A phenylalanine sits in a loop at the site where a nanobody meets its target, a DUF3244 domain-containing protein from Flavobacteriaceae. Every structure and binding effect described here is computed, and none is measured.

Target sequence: MKFIVLLISLVTLLSCSRATEIIIDQALPGFKTLDIGIKNNTNTKFLRTEIVTSNGNLVFQQIEPNSYSNFYEISAIYSEVEITVQTANGYYSFLPSSYGEDTKVTQGNYYFEVSIEIPGNNLVVTRKSF

Starting nanobody: ELQLVESGGGLVQAGGSLTVSCAASGRPISELATGWSRQAPGKERELVAGIYSDGVTKYADSVKGRFTISRDNAKNTLYLQMNSLKPEDTAMYYCAARVVGIPGGRPTPPFVYWGQGTQVTVSG

Modelled complex:
């Protein structure tokens, strides 16, 4: 944290807003977190994507082809979750076969890589780490 | 760009209460994991309380039952209500938010935005 504190001190001069620095850093000491996003692994724009969680849906706005969404920080996720995607060509979904308690994670950096299975309305979904 | 501004610190007697606030701009805090950390002189910064984007909270053992983290998404503001304050709670309190960046089109492990801090001093 020495760099962060020093940089904050250096930036407080002359600003009408409080200085906040973008610092690549580890998780806060003693607190591990879980980051979740979507990788659109298709050539089709995702207009709206949702992950269904027990604490409500995570909504992702437009995700460009072959691109990552913004990320949410949540408390836990299973290896498979219900995901829905809207494209210009229709709605697609992935329904998990089960919610195995042994596949639940509470920390780490993950994304769901999402592809569209053709023909039909199904998604292929794989959880990956980064 | 996300900015975080703390306020509400001050001097309070042991056993007293105080609420500190963190006004955020540039990003809606409902999408972020946010929290409070504190640093006493000569000590490392420590997490006090966090709230995930899905609303789940976490607390350091030293503050459980005394401190409450909350947020008002409409005001884009994070709060820490501190009750039953002790001299050992004396510290600079910092608001923090975690962000996963996507430099060059790939996500990186998250980094932390910090506010400038607000001083809380508990006299015994």
């Amino acid at each position: 944290m020495k760099f962060i504190v020093l940089l904050i001190s250096l930036v407080t001069l002359l600003s009408c807003s409080r200085a906040t620095e973008i610092i690549i850093d580890q998780a806060l000491p003693g607190f591990k977190t879980l980051d979740i996003g979507i990788k659109n692994n298709t050539n089709t724009k995702f207009l709206r994507t949702e992950i269904v969680t027990s604490n409500g849906n995570l909504v992702f706005q437009q995700i460009e082809p072959n691109s990552y969404s913004n990320f949410y920080e949540i408390s836990a996720i299973y290896s498979e979750v219900e995901i829905t995607v809207q494209t210009a060509n229709g709605y697609y979904s992935f329904l998990p076969s089960s919610y195995g308690e042994d596949t639940k994670v509470t920390q780490g950096n993950y994304y769901f890589e999402v592809s569209i299975e053709i023909p039909g309305n199904n998604l292929v979904v794989t959880r990956k780490s980064f | 760009e996300l900015q975080l501004v703390e306020s509400g610190g001050g001097l309070v007697q042991a056993g007293g209460s105080l609420t500190v606030s963190c006004a955020a701009s540039g990003r809606p805090i409902s999408e972020l994991a946010t929290g409070w950390s504190r640093q006493a002189p000569g000590k490392e910064r420590e997490l006090v309380a966090g709230i995930y984007s899905d609303g789940v909270t976490k607390y350091a053992d030293s503050v459980k039952g005394r401190f409450t983290i909350s947020r008002d998404n409409a005001k884009n503001t994070l709060y820490l209500q501190m009750n039953s304050l002790k001299p050992e709670d004396t510290a600079m309190y910092y608001c923090a938010a975690r962000v996963v960046g996507i430099p060059g089109g790939r996500p990186t492990p998250p980094f932390v935005y910090w506010g400038q801090g607000t001083q809380v001093t508990v006299s015994g």

Numbering runs sequentially along each chain, without an antibody scheme. Each candidate mutates the working design, the best binder so far, which at first is the starting nanobody.

Does binding rise after Y to G at position 52 and I to L at position 102?

Prediction: No, it falls sharply. Y52 in CDR2 lies against target F31, T33, I74 and S75, and I102 in CDR3 against target Y68 and F71. The candidate cannot be placed reliably. Losing the aromatic ring is a plausible cause, though neither mutation is tested alone.

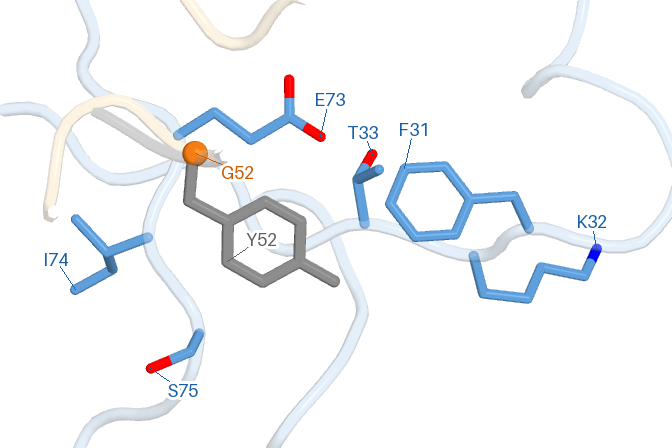
Y to G at position 52, overlaid on the earlier pose, with the old side chain gray, the new orange, and target residues including F31, T33 and I74 blue. Only one of the repeated predictions is pictured each time, with dashes for its possible hydrogen bonds; the discussion ignores those that don't recur across predictions.

True or false: would G to A at position 50 favor binding?

Prediction: False; binding is about the same, so glycine stays. The added methyl brings this CDR2 position against target F31, but binder K58 loses that ring, and the gains and losses may cancel.

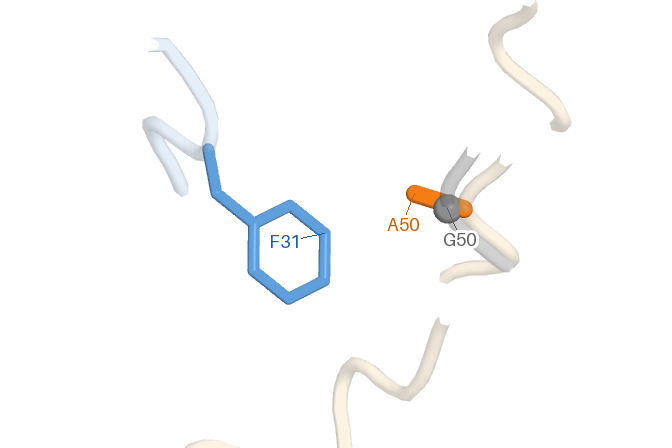
G to A at position 50, beside target F31.

Does D to Y at position 54 improve complementarity with the target?

Prediction: Yes, binding improves greatly, and Y54 joins the working design. The CDR2 aspartate hydrogen-bonds to target S75 and touches N55 and I74. Tyrosine instead lies along target E73, I74 and S75, and in the shifted pose binder S53 gains hydrogen bonding to the E73 side chain. Broader packing and one less negative charge near that glutamate probably both help.

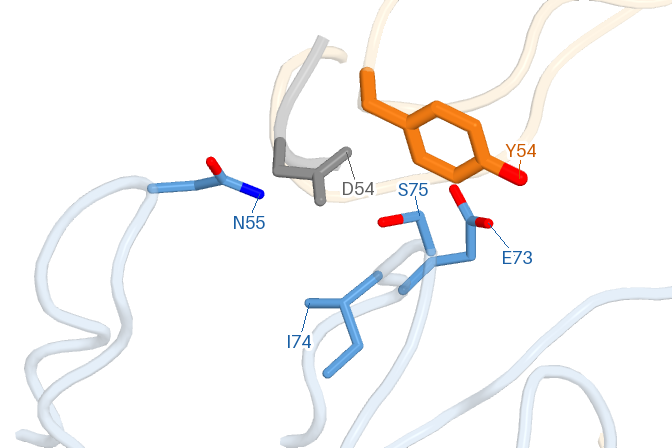
D to Y at position 54, with target N55, E73, I74 and S75.

Is binding stronger after E to Q at position 31, Y to F at position 52 and Y to D at position 54?

Prediction: No, it is much weaker. Q31 in CDR1 keeps the old contacts. F52 lacks the hydroxyl and loses the hydrogen bond to the backbone of target K32, while D54 gives up packing against target E73. Undoing the previous gain may explain much of the drop.

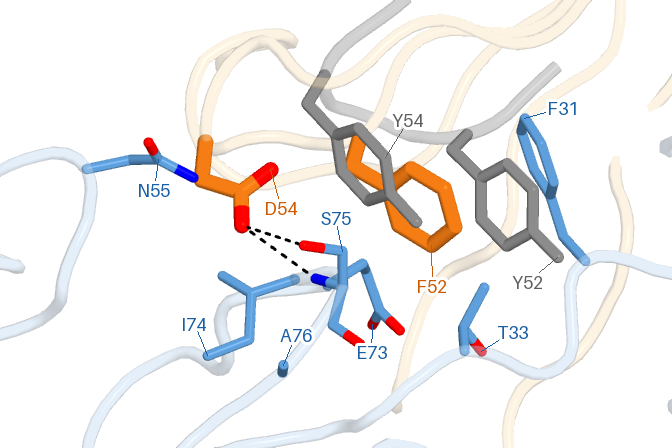
Y to F at position 52 and Y to D at position 54, with target F31, T33, E73 and S75.

True or false: would E to G at position 31 and A to S at position 33 favor binding?

Prediction: False; they disfavor it. In CDR1, S33 adds a hydrogen bond to target E73, but G31 loses both a backbone bond to that residue and contact with target Y72. The pose shifts, perhaps because glycine loosens the loop.

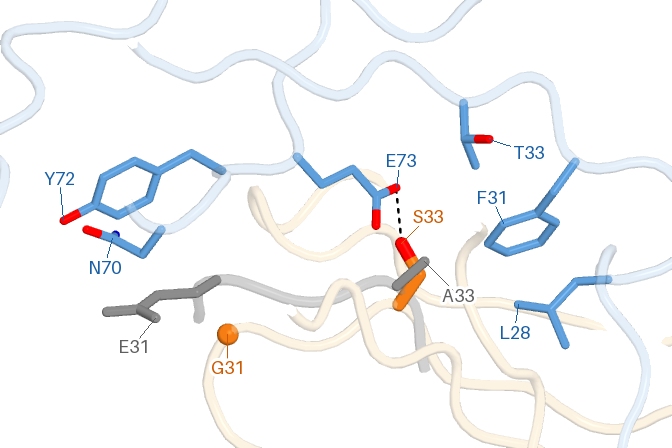
E to G at position 31 and A to S at position 33, with target F31, Y72 and E73.

Do Y to N at position 52 and K to F at position 58 improve the fit?

Prediction: No, binding worsens greatly, and no dependable pose emerges. In the working design, these CDR2 residues both touch target F31 and hydrogen-bond to the backbone on either side of it. Asparagine is probably too short to stand in, and a phenylalanine side chain cannot donate such a bond.

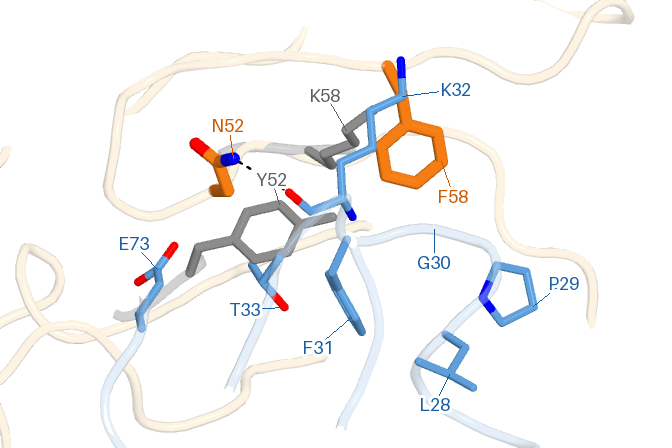
Y to N at position 52 and K to F at position 58, with target G30, F31 and K32.

Does binding rise after S to Y at position 53 and P to F at position 110?

Prediction: No, it falls steeply. S53 makes close hydrogen bonds with target E73, whereas P110 in CDR3 only grazes target D35 and N109. Either new ring might crowd the interface, but the candidate's placement is too uncertain to tell.

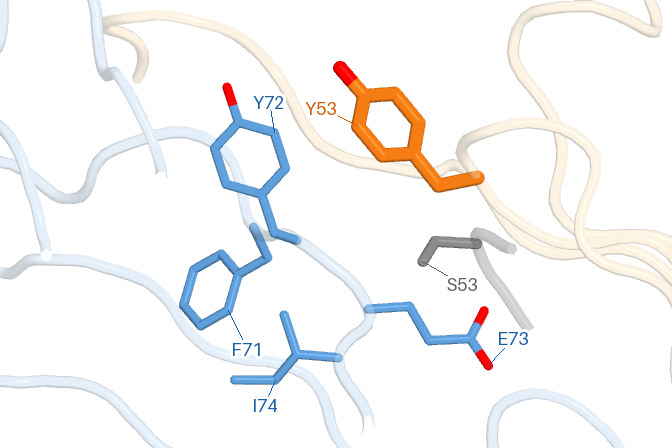
S to Y at position 53, with target F71, Y72, E73 and I74.

True or false: would G to E at position 50 and I to T at position 102 favor binding?

Prediction: False; they strongly disfavor it. E50 reaches target F31, but the pose moves and binder A33 and Y52 lose that ring. T102 also lets go of target Y68. Polar side chains may be poor partners for these aromatic surfaces.

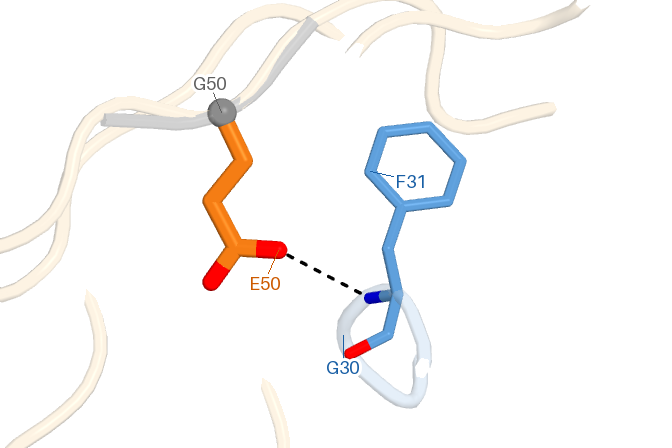
G to E at position 50, near target G30 and F31, with the old binder overlaid on the new pose.

Does S to G at position 53 improve complementarity?

Prediction: No, binding worsens greatly. Serine holds target E73 through both backbone and side chain, and with glycine there is no reliable pose. The missing hydroxyl and a more flexible CDR2 are likely reasons.

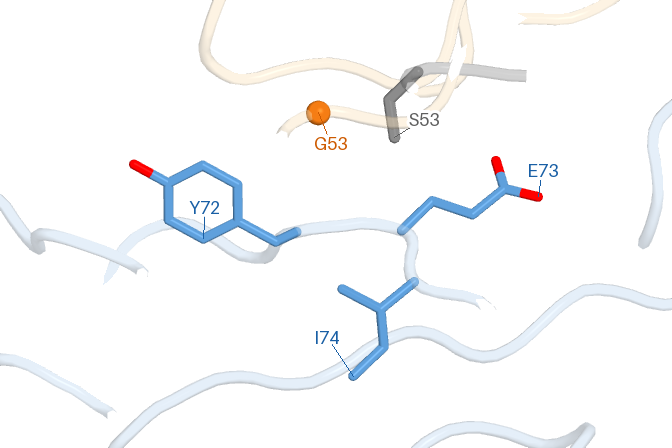
S to G at position 53, with target Y72, E73 and I74.

Is binding stronger after V to P at position 100 and F to V at position 111?

Prediction: Yes, and both CDR3 mutations enter the working design. P100 keeps target F71 but leaves D35 and F130, while V111 loses a faint contact with target I22. As the pose shifts, binder G101 pairs its backbone with target F71, and framework S37 hydrogen-bonds to the backbone of target A27. Proline may set a better loop shape, though its effect is not isolated.

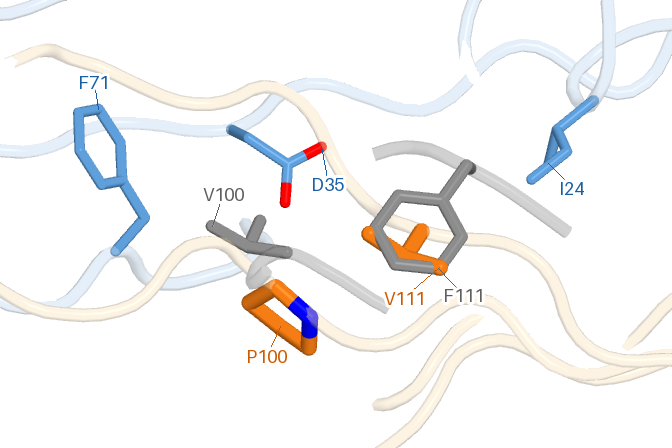
V to P at position 100 and F to V at position 111, near target I24, D35 and F71, with the old binder overlaid on the new pose.

True or false: would A to R at position 33 and G to Y at position 101 favor binding?

Prediction: False; they strongly disfavor it. Where alanine hardly reaches the target, R33 forms salt bridges with target D25 and E73. Y101 keeps its backbone bond and adds packing against target F71, N109 and F130. These gains do not explain the result, although the shifted pose costs contacts elsewhere, including binder Y52 with target T33.

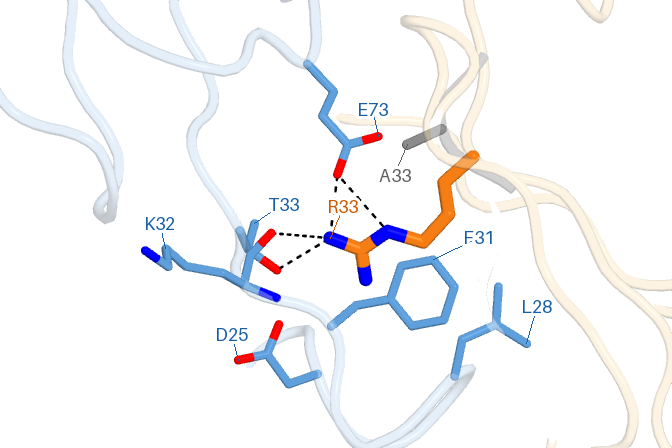
A to R at position 33, with target D25, F31, T33 and E73.

Does P to V at position 107 improve the fit?

Prediction: No, binding worsens greatly. This CDR3 proline nestles against target Y68, Y111 and F130. Valine loses Y111 and the pose moves, suggesting that proline supplies loop shape as well as a nonpolar face for the aromatic rings.

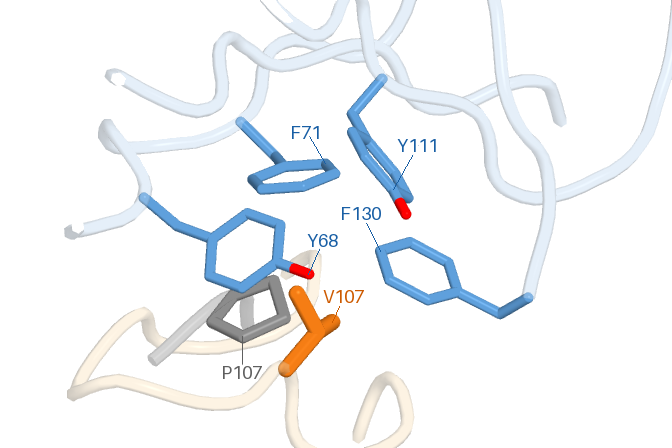
P to V at position 107, with target Y68, Y111 and F130.

Does binding rise after P to A at position 103 and V to I at position 111?

Prediction: No, it falls sharply. A103 loses the proline's contacts with target S69 and N70, while I111 merely brushes target I22. Backbone bonds from binder G101 and G104 to target F71 and Y68 also vanish, so P103 may brace this stretch of CDR3.

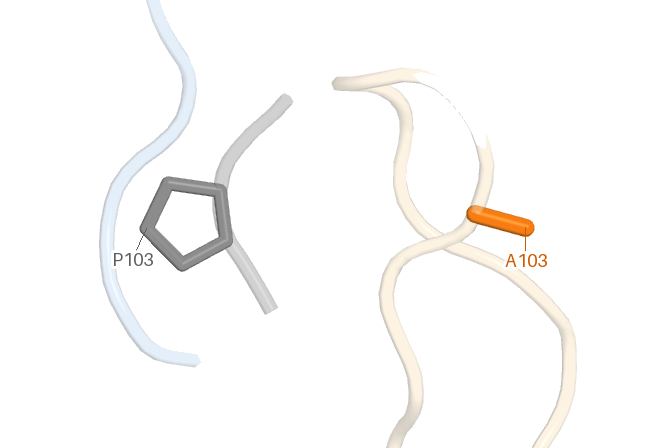
P to A at position 103, with the old binder overlaid on the new pose.

True or false: would P to Y at position 100 and G to W at position 105 favor binding?

Prediction: False; they strongly disfavor it. Y100 adds contact with target D35 and a hydrogen bond to N109, and W105, like the glycine, only skims the surface around target Y68. The pose shifts and binder G101 loses its backbone bond, possibly because the bulky residues reshape CDR3.

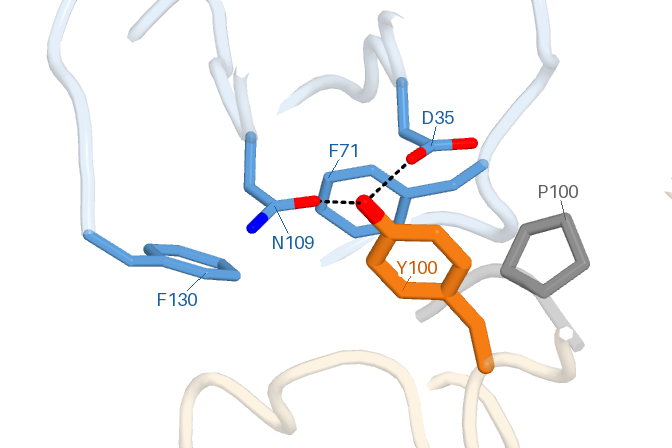
P to Y at position 100, near target D35, F71 and N109, with the old binder overlaid on the new pose.

Do T to A at position 34, R to I at position 98 and R to F at position 106 improve complementarity?

Prediction: Yes, binding improves, and all three are kept. R98 in CDR3 touches target T33 and hydrogen-bonds to the backbone of F31, whereas I98 packs against target I24 and F31. Positions 34 and 106 stay at the margins of contact. The nonpolar match at 98 is a plausible reason, but the gain belongs to the set.

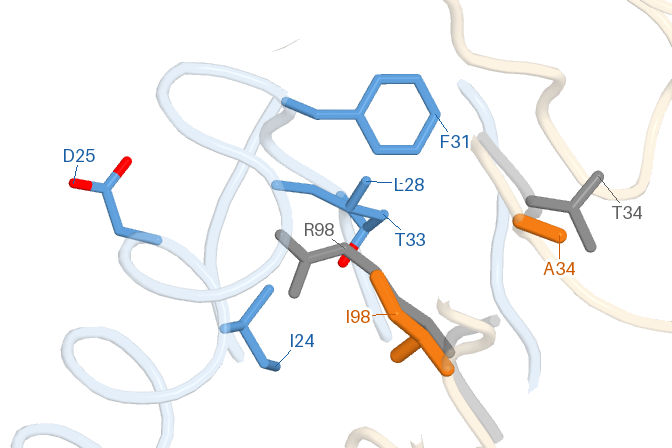
R to I at position 98 and T to A at position 34, with target I24, L28, F31 and T33.

This working design is the best overall, with predicted binding far better than at the start. It carries the new residues A34, Y54, I98, P100, F106 and V111.

Final sequence: ELQLVESGGGLVQAGGSLTVSCAASGRPISELAAGWSRQAPGKERELVAGIYSYGVTKYADSVKGRFTISRDNAKNTLYLQMNSLKPEDTAMYYCAAIVPGIPGGFPTPPVVYWGQGTQVTVSG

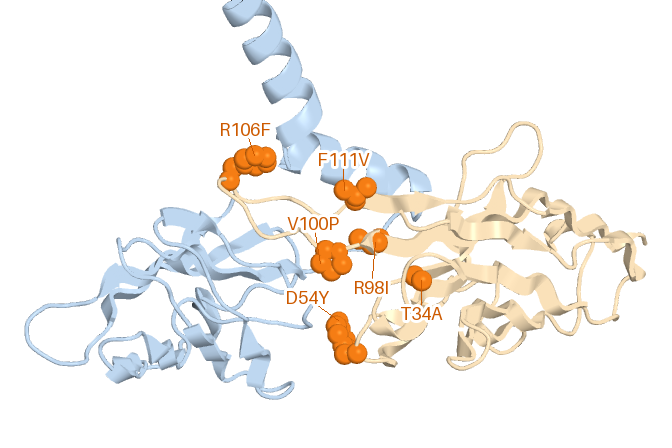
The whole final complex, with the target pale blue, the binder pale orange and side chains that differ from the start as orange spheres.

What does this target want from a binder?

In CDR2, the predictions favor tyrosine at 54 along target E73 to S75, and a small hydrogen-bonding serine at 53 for E73. Single mutations support both. Binder Y52 and K58 combine packing with hydrogen bonds around target F31, and nonpolar I98 meets the same ring, though the evidence for these comes from combined mutations.

In CDR3, the predictions favor proline at 107 against the target's aromatic cluster. Prolines at 100 and 103 probably help the glycines at 101 and 104 pair with the backbone of target F71 and Y68.

The predictions argue against trimming these anchors, and against adding bulk or charge simply to gain contacts, since candidates with R33 and Y101, or Y100 and W105, make new contacts yet fare far worse.